Substitutions in a nanobody directed at flagellar FliJ

The target was the flagellar FliJ protein from Methylococcaceae.

Target sequence: MKKSDRIKTLVELKAEQEKNALKGLGIYQRKLTELENQVESLKSYRNEYQESFNQLGRDGIKISQVLEFKSFIDKLDQAIEGQEHAMCLCKEELMQKRKMWESIHHKTNGLQKVLDSTIAVETQLKSRKEQSEMDERASRLGRNSKDGI

Starting nanobody, numbered sequentially along the chain: QVQLQESGGGLVQAGGSLRLSCATSTHDDLIARMAWFRQAPGKEREFVAVLNLPLGKTDYANSVKNRFTISRDNAKNTVYLQMNSLKPEDTAVYYCAAKSVLYIFSPNLDSYNWGQGTQVTVSS

Structure prediction before any mutation:
Amino acid sequence: MKKSDRIKTLVELKAEQEKNALKGLGIYQRKLTELENQVESLKSYRNEYQESFNQLGRDGIKISQVLEFKSFIDKLDQAIEGQEHAMCLCKEELMQKRKMWESIHHKTNGLQKVLDSTIAVETQLKSRKEQSEMDERASRLGRNSKDGI
Amino acid sequence: QVQLQESGGGLVQAGGSLRLSCATSTHDDLIARMAWFRQAPGKEREFVAVLNLPLGKTDYANSVKNRFTISRDNAKNTVYLQMNSLKPEDTAVYYCAAKSVLYIFSPNLDSYNWGQGTQVTVSS
């Protein structure tokens, strides 16, 4: 088994690890984007509901409407806080996933350079051996032809 | 999870009126839109009307504009579809749908919670 065959196996293993790490990173990136969209939606909706309530107050307002408004705003604020917390946790996990992928990526590139170098050396040694065998064979054939003269 | 129950469907003659109701089962969901869709046999589900909360802005499909009115009763958590000047072309299963604030920017119909539907049949 050539040295390059052993190194190629290691490169393939590291490349698969890198692919899996990149896939995991993508999952968390999509999750973060979804959480950001949800926070934006909640905040925008909260602002619109506050404006609706302010307009209603100018035209007169019932106690039941005030209680409904407070209950809904409380629910919105709790949802916003929860989603912001989830977003913070997701950002932290995304950072860890990115660092892991970068480490694997660097190692894979390093092994690939070693593989390329090993193949080049092996190819050159094979070429030298084949030339030496051809030279030795031609030399023997030359001596035999001369003796038979 | 919002649960939706439609009622008020039935058989009516052309030119007649019906009022559909959609009751919601929970106060825990943050609902941004209430909408009505309909599906005629052999056709895809199509938009009819929407009520955007909290501002109460409404919009309608061109085919029902000036004939149908979407409204709500906040005290009873109920959304209505008043259907006037009914035509045979309005024959369909009518579905109530609700969309959460969390999904307000999603264009996907899967972001709606759907009721089971109520049949409206308009005879000639």

All structures were predicted, and every binding outcome was computed from their interfaces rather than measured.

1. Leu102Met/Phe105Pro changed two CDR3 residues whose contacts were unknown, because the starting nanobody could not be placed reliably on FliJ. The predicted outcome, compared with this parent sequence, was a draw, and the pair was dropped. Met102 lay against target Leu42 and Gln83, and Pro105 against target Ser41, without evident benefit.

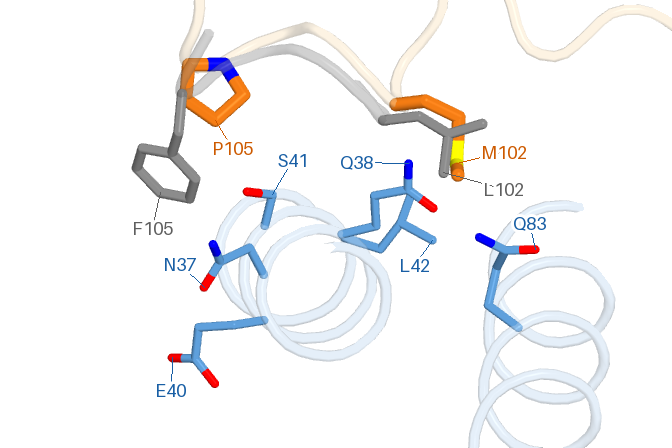
Leu102Met/Phe105Pro, with old side chains in gray, new ones in orange, and target residues including Ser41, Leu42 and Gln83 in blue. In every panel, a dashed line is a polar contact in that particular model; some don't hold up in repeat predictions, and the text doesn't count them.

2. Asp28Gly/Leu30Tyr removed a charge and added a ring in CDR1, where the original contacts were likewise unknown. Relative to the parent sequence, predicted affinity was lowered. No dependable binding mode emerged to explain why.

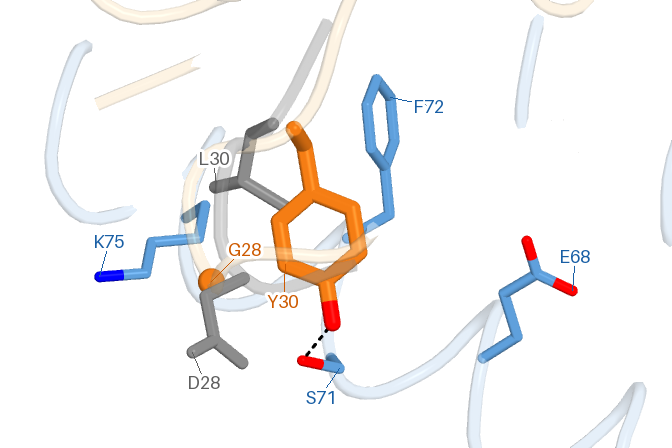
Asp28Gly/Leu30Tyr near target Glu68, Phe72 and Lys75, with the old binder superimposed on the new pose.

3. Asp28Tyr/Phe105His put polar rings at CDR1 and CDR3 positions with no established partners. Modelled binding resembled that of the parent sequence, which was retained. The nanobody's placement remained uncertain.

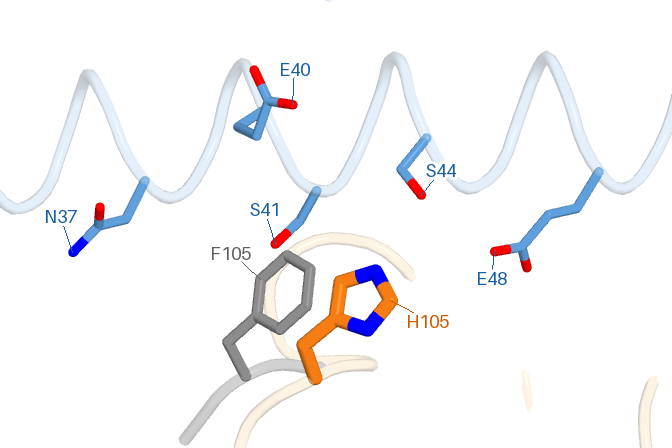
Phe105His with target Ser41, Ser44 and Glu48.

4. Leu30Trp/Ala32Phe enlarged two CDR1 side chains whose contacts were undefined. The design was predicted to leave the nanobody less able to bind. The loop may have accommodated the bulk poorly, but no trustworthy geometry supported that inference.

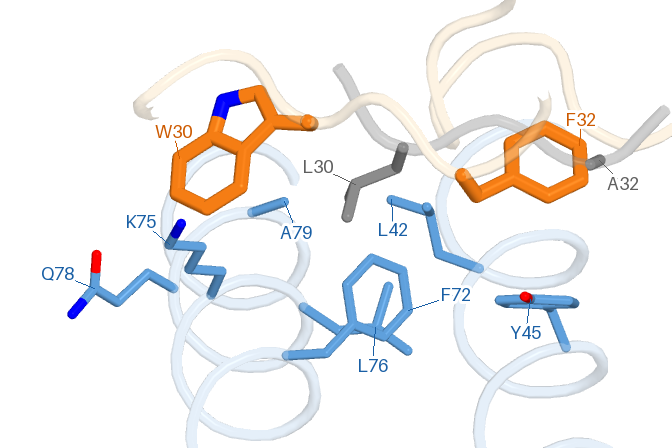
Leu30Trp/Ala32Phe with target Tyr45, Phe72, Lys75 and Leu76.

5. His27Gln/Ala32Met placed flexible side chains at two CDR1 sites, again without known partners. Checked computationally, it looked like a poorer binder than the parent sequence. The complex stayed ill defined, and neither substitution could be blamed alone.

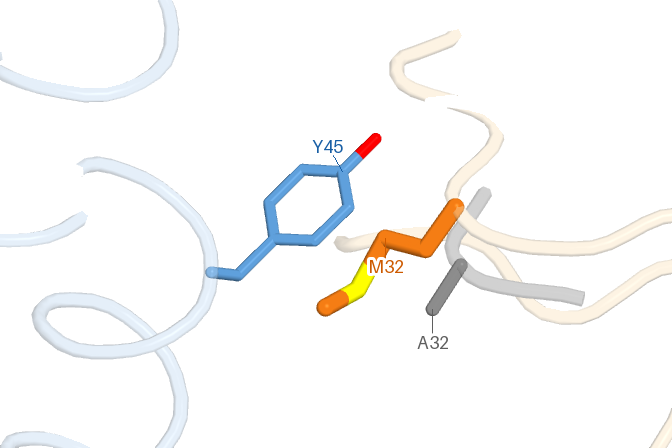
Ala32Met with target Tyr45.

6. Leu102Phe/Phe105Tyr added a ring and a hydroxyl to CDR3, whose contacts in the parent sequence were unresolved. The design was predicted to gain affinity and became the new parent sequence. Phe102 nestled among target Gln38, Leu42, Ala79 and Gln83, while Tyr105 met target Ser41. A broad ring plausibly suited this patch spanning two helical segments, although the gain belonged to the pair.

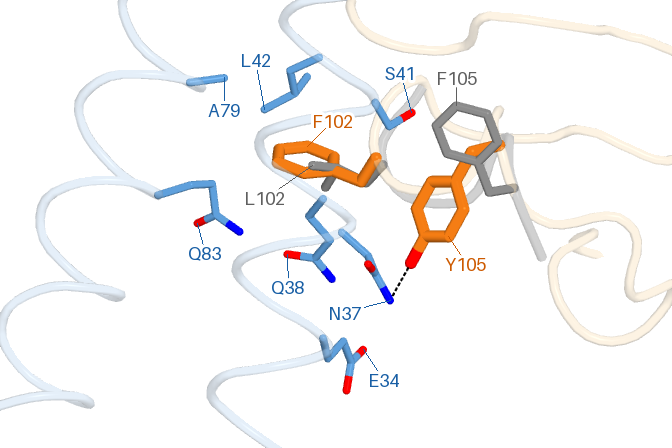
Leu102Phe/Phe105Tyr with target Gln38, Ser41, Leu42, Ala79 and Gln83.

7. Leu55Phe enlarged a CDR2 residue that rested on target Tyr49 and Ser52. The computed outcome was neither gain nor loss, so the parent sequence stood. Phe55 kept both partners and reached target Phe53 and Leu56, while binder Phe102 lost touch with target Ala79. These changes may have offset each other.

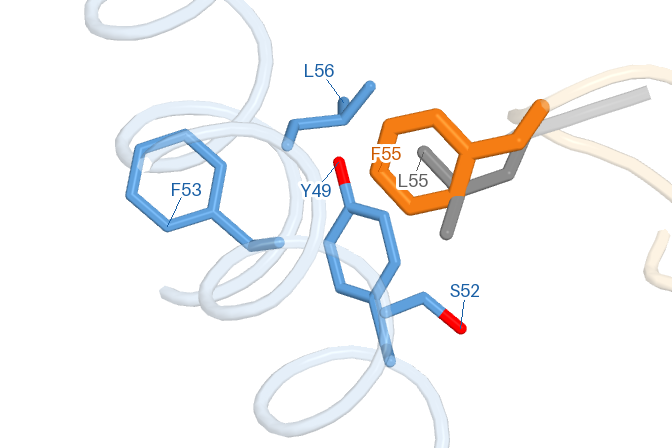
Leu55Phe with target Tyr49, Ser52, Phe53 and Leu56.

8. Leu55Val/Tyr103Arg shortened the same leucine and replaced a CDR3 tyrosine hydrogen-bonded to target Gln38. Predicted affinity was neither raised nor lowered, and the pair was set aside. Val55 touched only target Tyr49, Arg103 found no lasting partner, and binder Asp29 lost its salt bridge to target Lys75. New hydrogen bonds, from binder Asn74 to target Glu68 and from the Phe102 backbone to target Gln38, may have compensated.

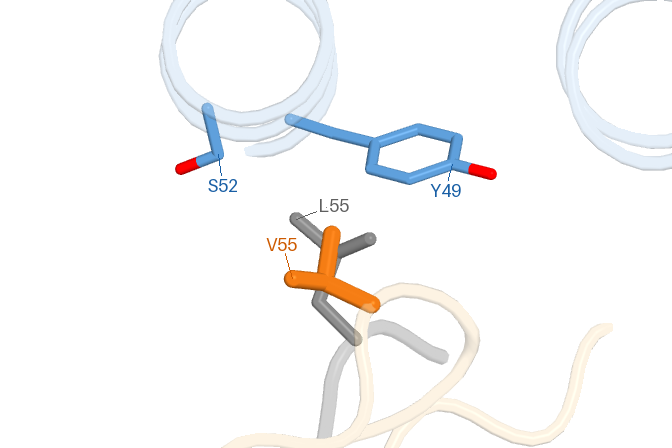
Leu55Val with target Tyr49 and Ser52.

9. Tyr103Phe removed only the hydroxyl from the tyrosine that bonded to target Gln38. Modelled binding matched that of the parent sequence, which was kept. Phe103 merely grazed that glutamine, suggesting that the hydrogen bond was worth little, as is common where water can take its place.

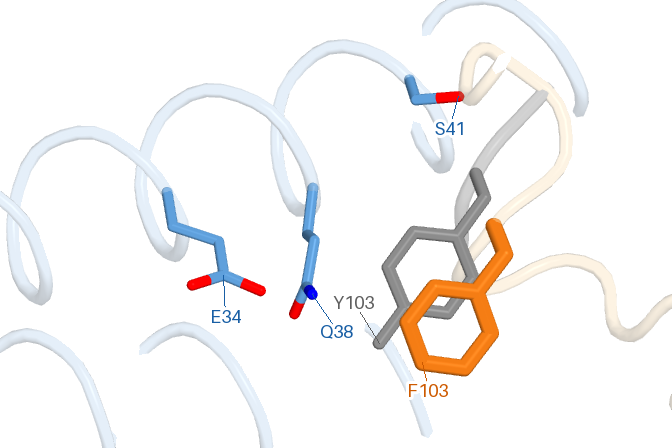
Tyr103Phe with target Glu34, Gln38 and Ser41.

10. Pro54Asn replaced a CDR2 proline lying against target Tyr45, Tyr49 and Phe72. The design was predicted to leave the nanobody better able to bind and was carried forward. Asn54 hydrogen-bonded to target Tyr45 and still touched the other two rings. Binder Leu55 reached target Glu48, and the Phe102 backbone bonded to target Ser41. Meanwhile, binder Leu30 left target Phe72 and Lys75, and binder Leu53 lost a backbone bond to target Tyr45. Releasing proline's constraint on the loop may have mattered more than any single bond.

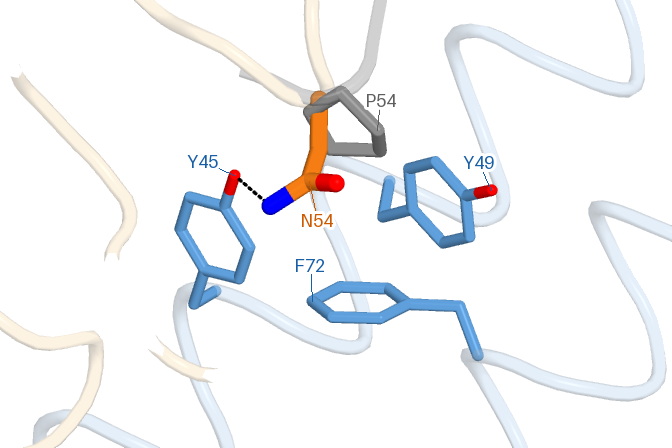
Pro54Asn with target Tyr45, Tyr49 and Phe72.

11. Ser100Thr added a methyl group to a CDR3 residue with no persistent target contact. In the calculation it looked like an improvement, and it joined the parent sequence. Thr100 also lacked a stable partner, but binder Leu30 regained target Phe72, and Tyr105 bonded to the backbone of target Tyr45. The effect was probably indirect, with the branched side chain shaping the loop.

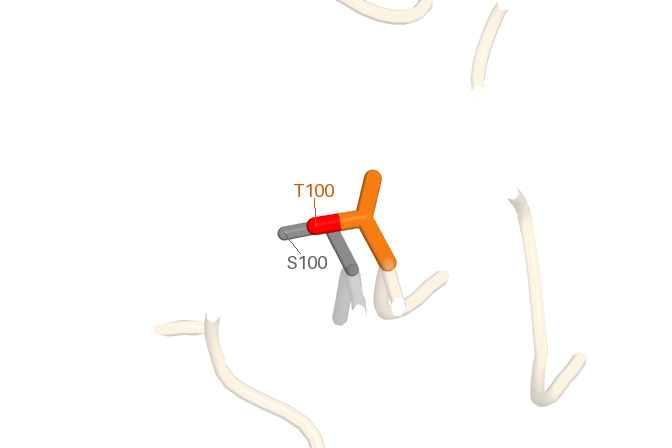
Ser100Thr, with no target residue near enough to be drawn.

12. Val101Phe/Tyr103Lys altered the middle of CDR3. Val101 had sat among target Leu42, Tyr45, Phe72 and Leu76, its backbone bonded to target Ser41, while Tyr103 had bonded to target Glu34 and Gln38. The design was predicted to lose a great deal of affinity and was discarded. It could no longer be positioned reliably. Crowding of the valine's hydrophobic site was a plausible cause, although a contribution from Lys103 could not be excluded.

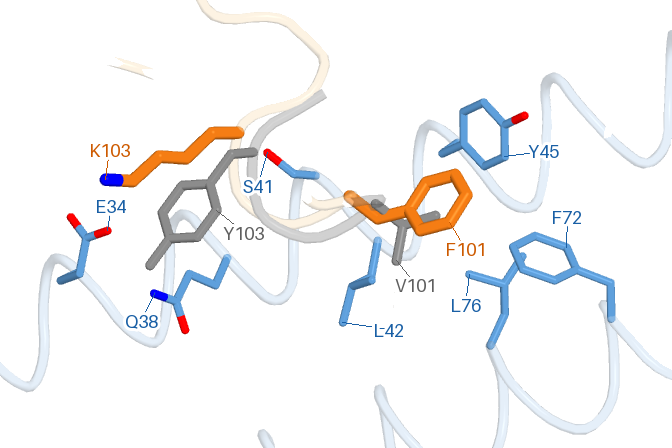
Val101Phe/Tyr103Lys with target Glu34, Gln38, Leu42, Tyr45, Phe72 and Leu76.

13. Tyr105Ala truncated a CDR3 residue that lay along target Ser41, Ser44 and Tyr45, hydrogen-bonding to the backbone of the latter two and to target Glu48. The predicted outcome against the parent sequence was a loss. Ala105 engaged only target Ser41, through packing and a backbone bond. A new bond from binder Asn52 to target Tyr45 apparently could not replace the ring and its hydroxyl.

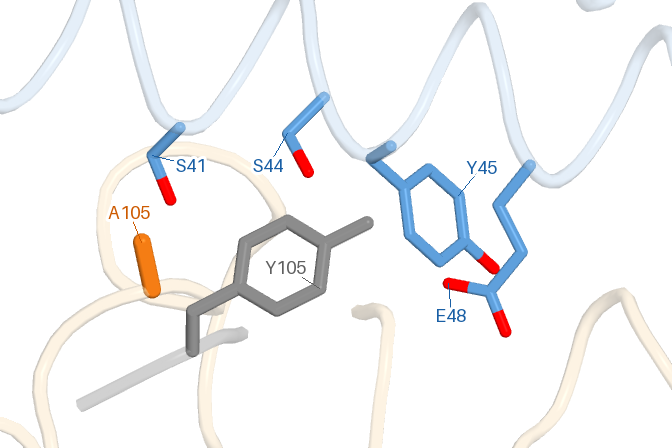
Tyr105Ala with target Ser41, Ser44, Tyr45 and Glu48.

14. Val101Glu put a charge where valine had contacted target Leu42, Tyr45, Phe72 and Leu76. Relative to the parent sequence, computed affinity was sharply lowered. The nanobody adopted a different pose, with Glu101 against target Tyr28 and salt-bridged to target Lys97. Burying a carboxylate in the original hydrophobic site was probably too costly.

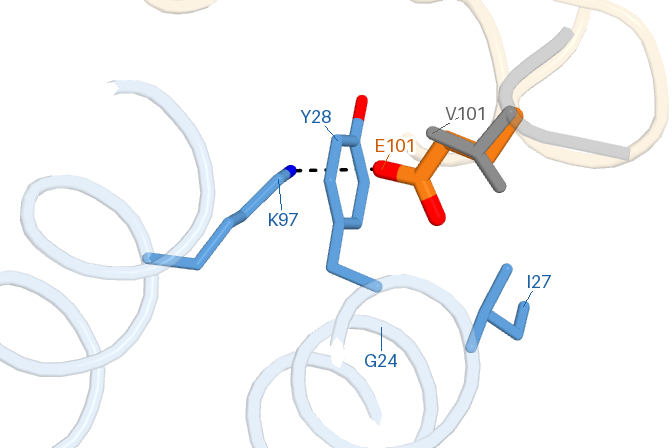
Val101Glu near target Tyr28 and Lys97, with the old binder superimposed on the new pose.

15. Asn52Asp/Ile104Val changed a CDR2 residue without a consistent target partner and a CDR3 residue touching target Tyr45. Predicted binding surpassed that of the parent sequence, and both substitutions were adopted. Asp52 hydrogen-bonded to that tyrosine, both new residues packed against it, and the Val104 backbone bonded to target Ser41. Binder Lys57 gained a salt bridge to target Glu48, although Leu30 lost target Phe72. A closer polar fit seemed likely, but neither substitution was tested alone.

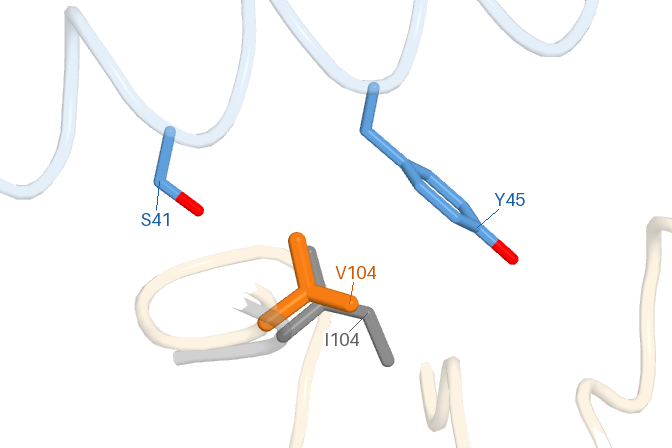
Ile104Val with target Ser41 and Tyr45.

16. Asn54Gln/Tyr103Asn lengthened the residue facing target Tyr45, Tyr49 and Phe72 and shortened the one bonded to target Glu34 and Gln38. The design was predicted to leave the nanobody about as able to bind, and was not adopted. Gln54 kept its aromatic neighbours without the hydrogen bond to target Tyr45, and Asn103 only brushed target Ser41. The missing bonds therefore appeared dispensable.

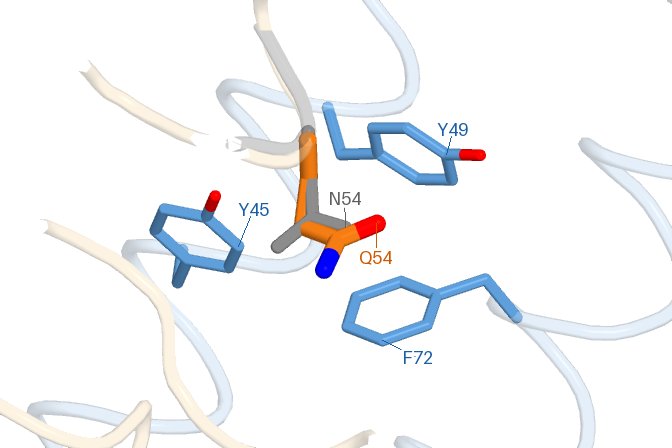
Asn54Gln with target Tyr45, Tyr49 and Phe72.

17. Leu30Met exchanged a CDR1 residue resting against target Lys75. Checked computationally, it looked much like the parent sequence, which was retained. Met30 made the same contact, suggesting that either nonpolar chain served. An added salt bridge from binder Arg33 to target Glu48 brought no evident advantage.

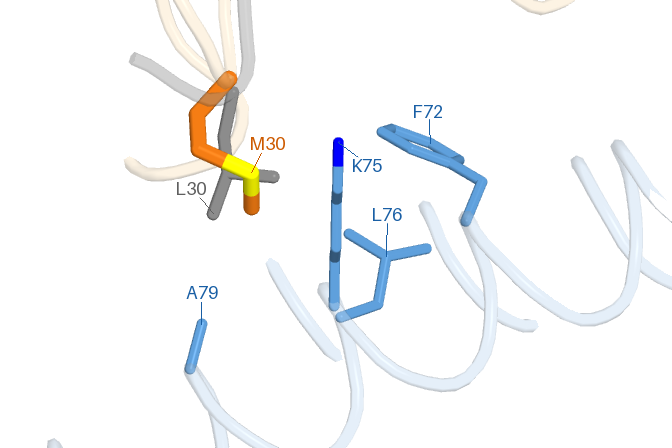
Leu30Met with target Phe72, Lys75, Leu76 and Ala79.

The best sequence was that of design 15, carrying Asn52Asp/Pro54Asn/Ser100Thr/Leu102Phe/Ile104Val/Phe105Tyr. It was predicted to bind far better than the starting nanobody, through a confidently modelled interface.

Final sequence: QVQLQESGGGLVQAGGSLRLSCATSTHDDLIARMAWFRQAPGKEREFVAVLDLNLGKTDYANSVKNRFTISRDNAKNTVYLQMNSLKPEDTAVYYCAAKTVFYVYSPNLDSYNWGQGTQVTVSS

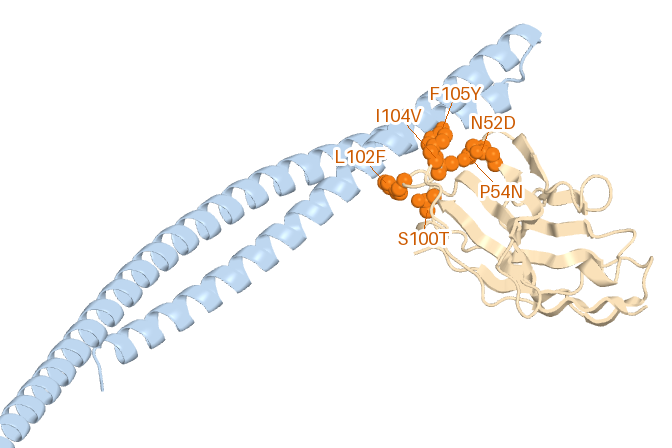
The final complex, with the target in pale blue, the binder in pale orange, and side chains that differ from the start as orange spheres.

The predictions favored a binder that covered FliJ's hydrophobic helical surface around Tyr45 while offering CDR3 backbone hydrogen bonds to target Ser41. In CDR3, this meant a compact nonpolar valine at 101, tyrosine at 105 and threonine in support at 100. Phe102 and Val104 also fitted, though each arrived in a pair. In CDR2, the favored design had an amide in place of proline at 54 and, also from a pair, aspartate at 52. Salt bridges from binder Asp28, Lys57 and framework Lys76 to target Lys75, Glu48 and Glu68, respectively, completed the modelled interface.

Binder positions 55 and 103 tolerated several side chains, and position 30 accepted methionine. The predictions disfavored truncating Tyr105 and the paired CDR1 substitutions that enlarged positions 30 or 32 in the starting sequence. Most strongly, they disfavored an acidic residue at 101, or a bulky ring there combined with lysine at 103.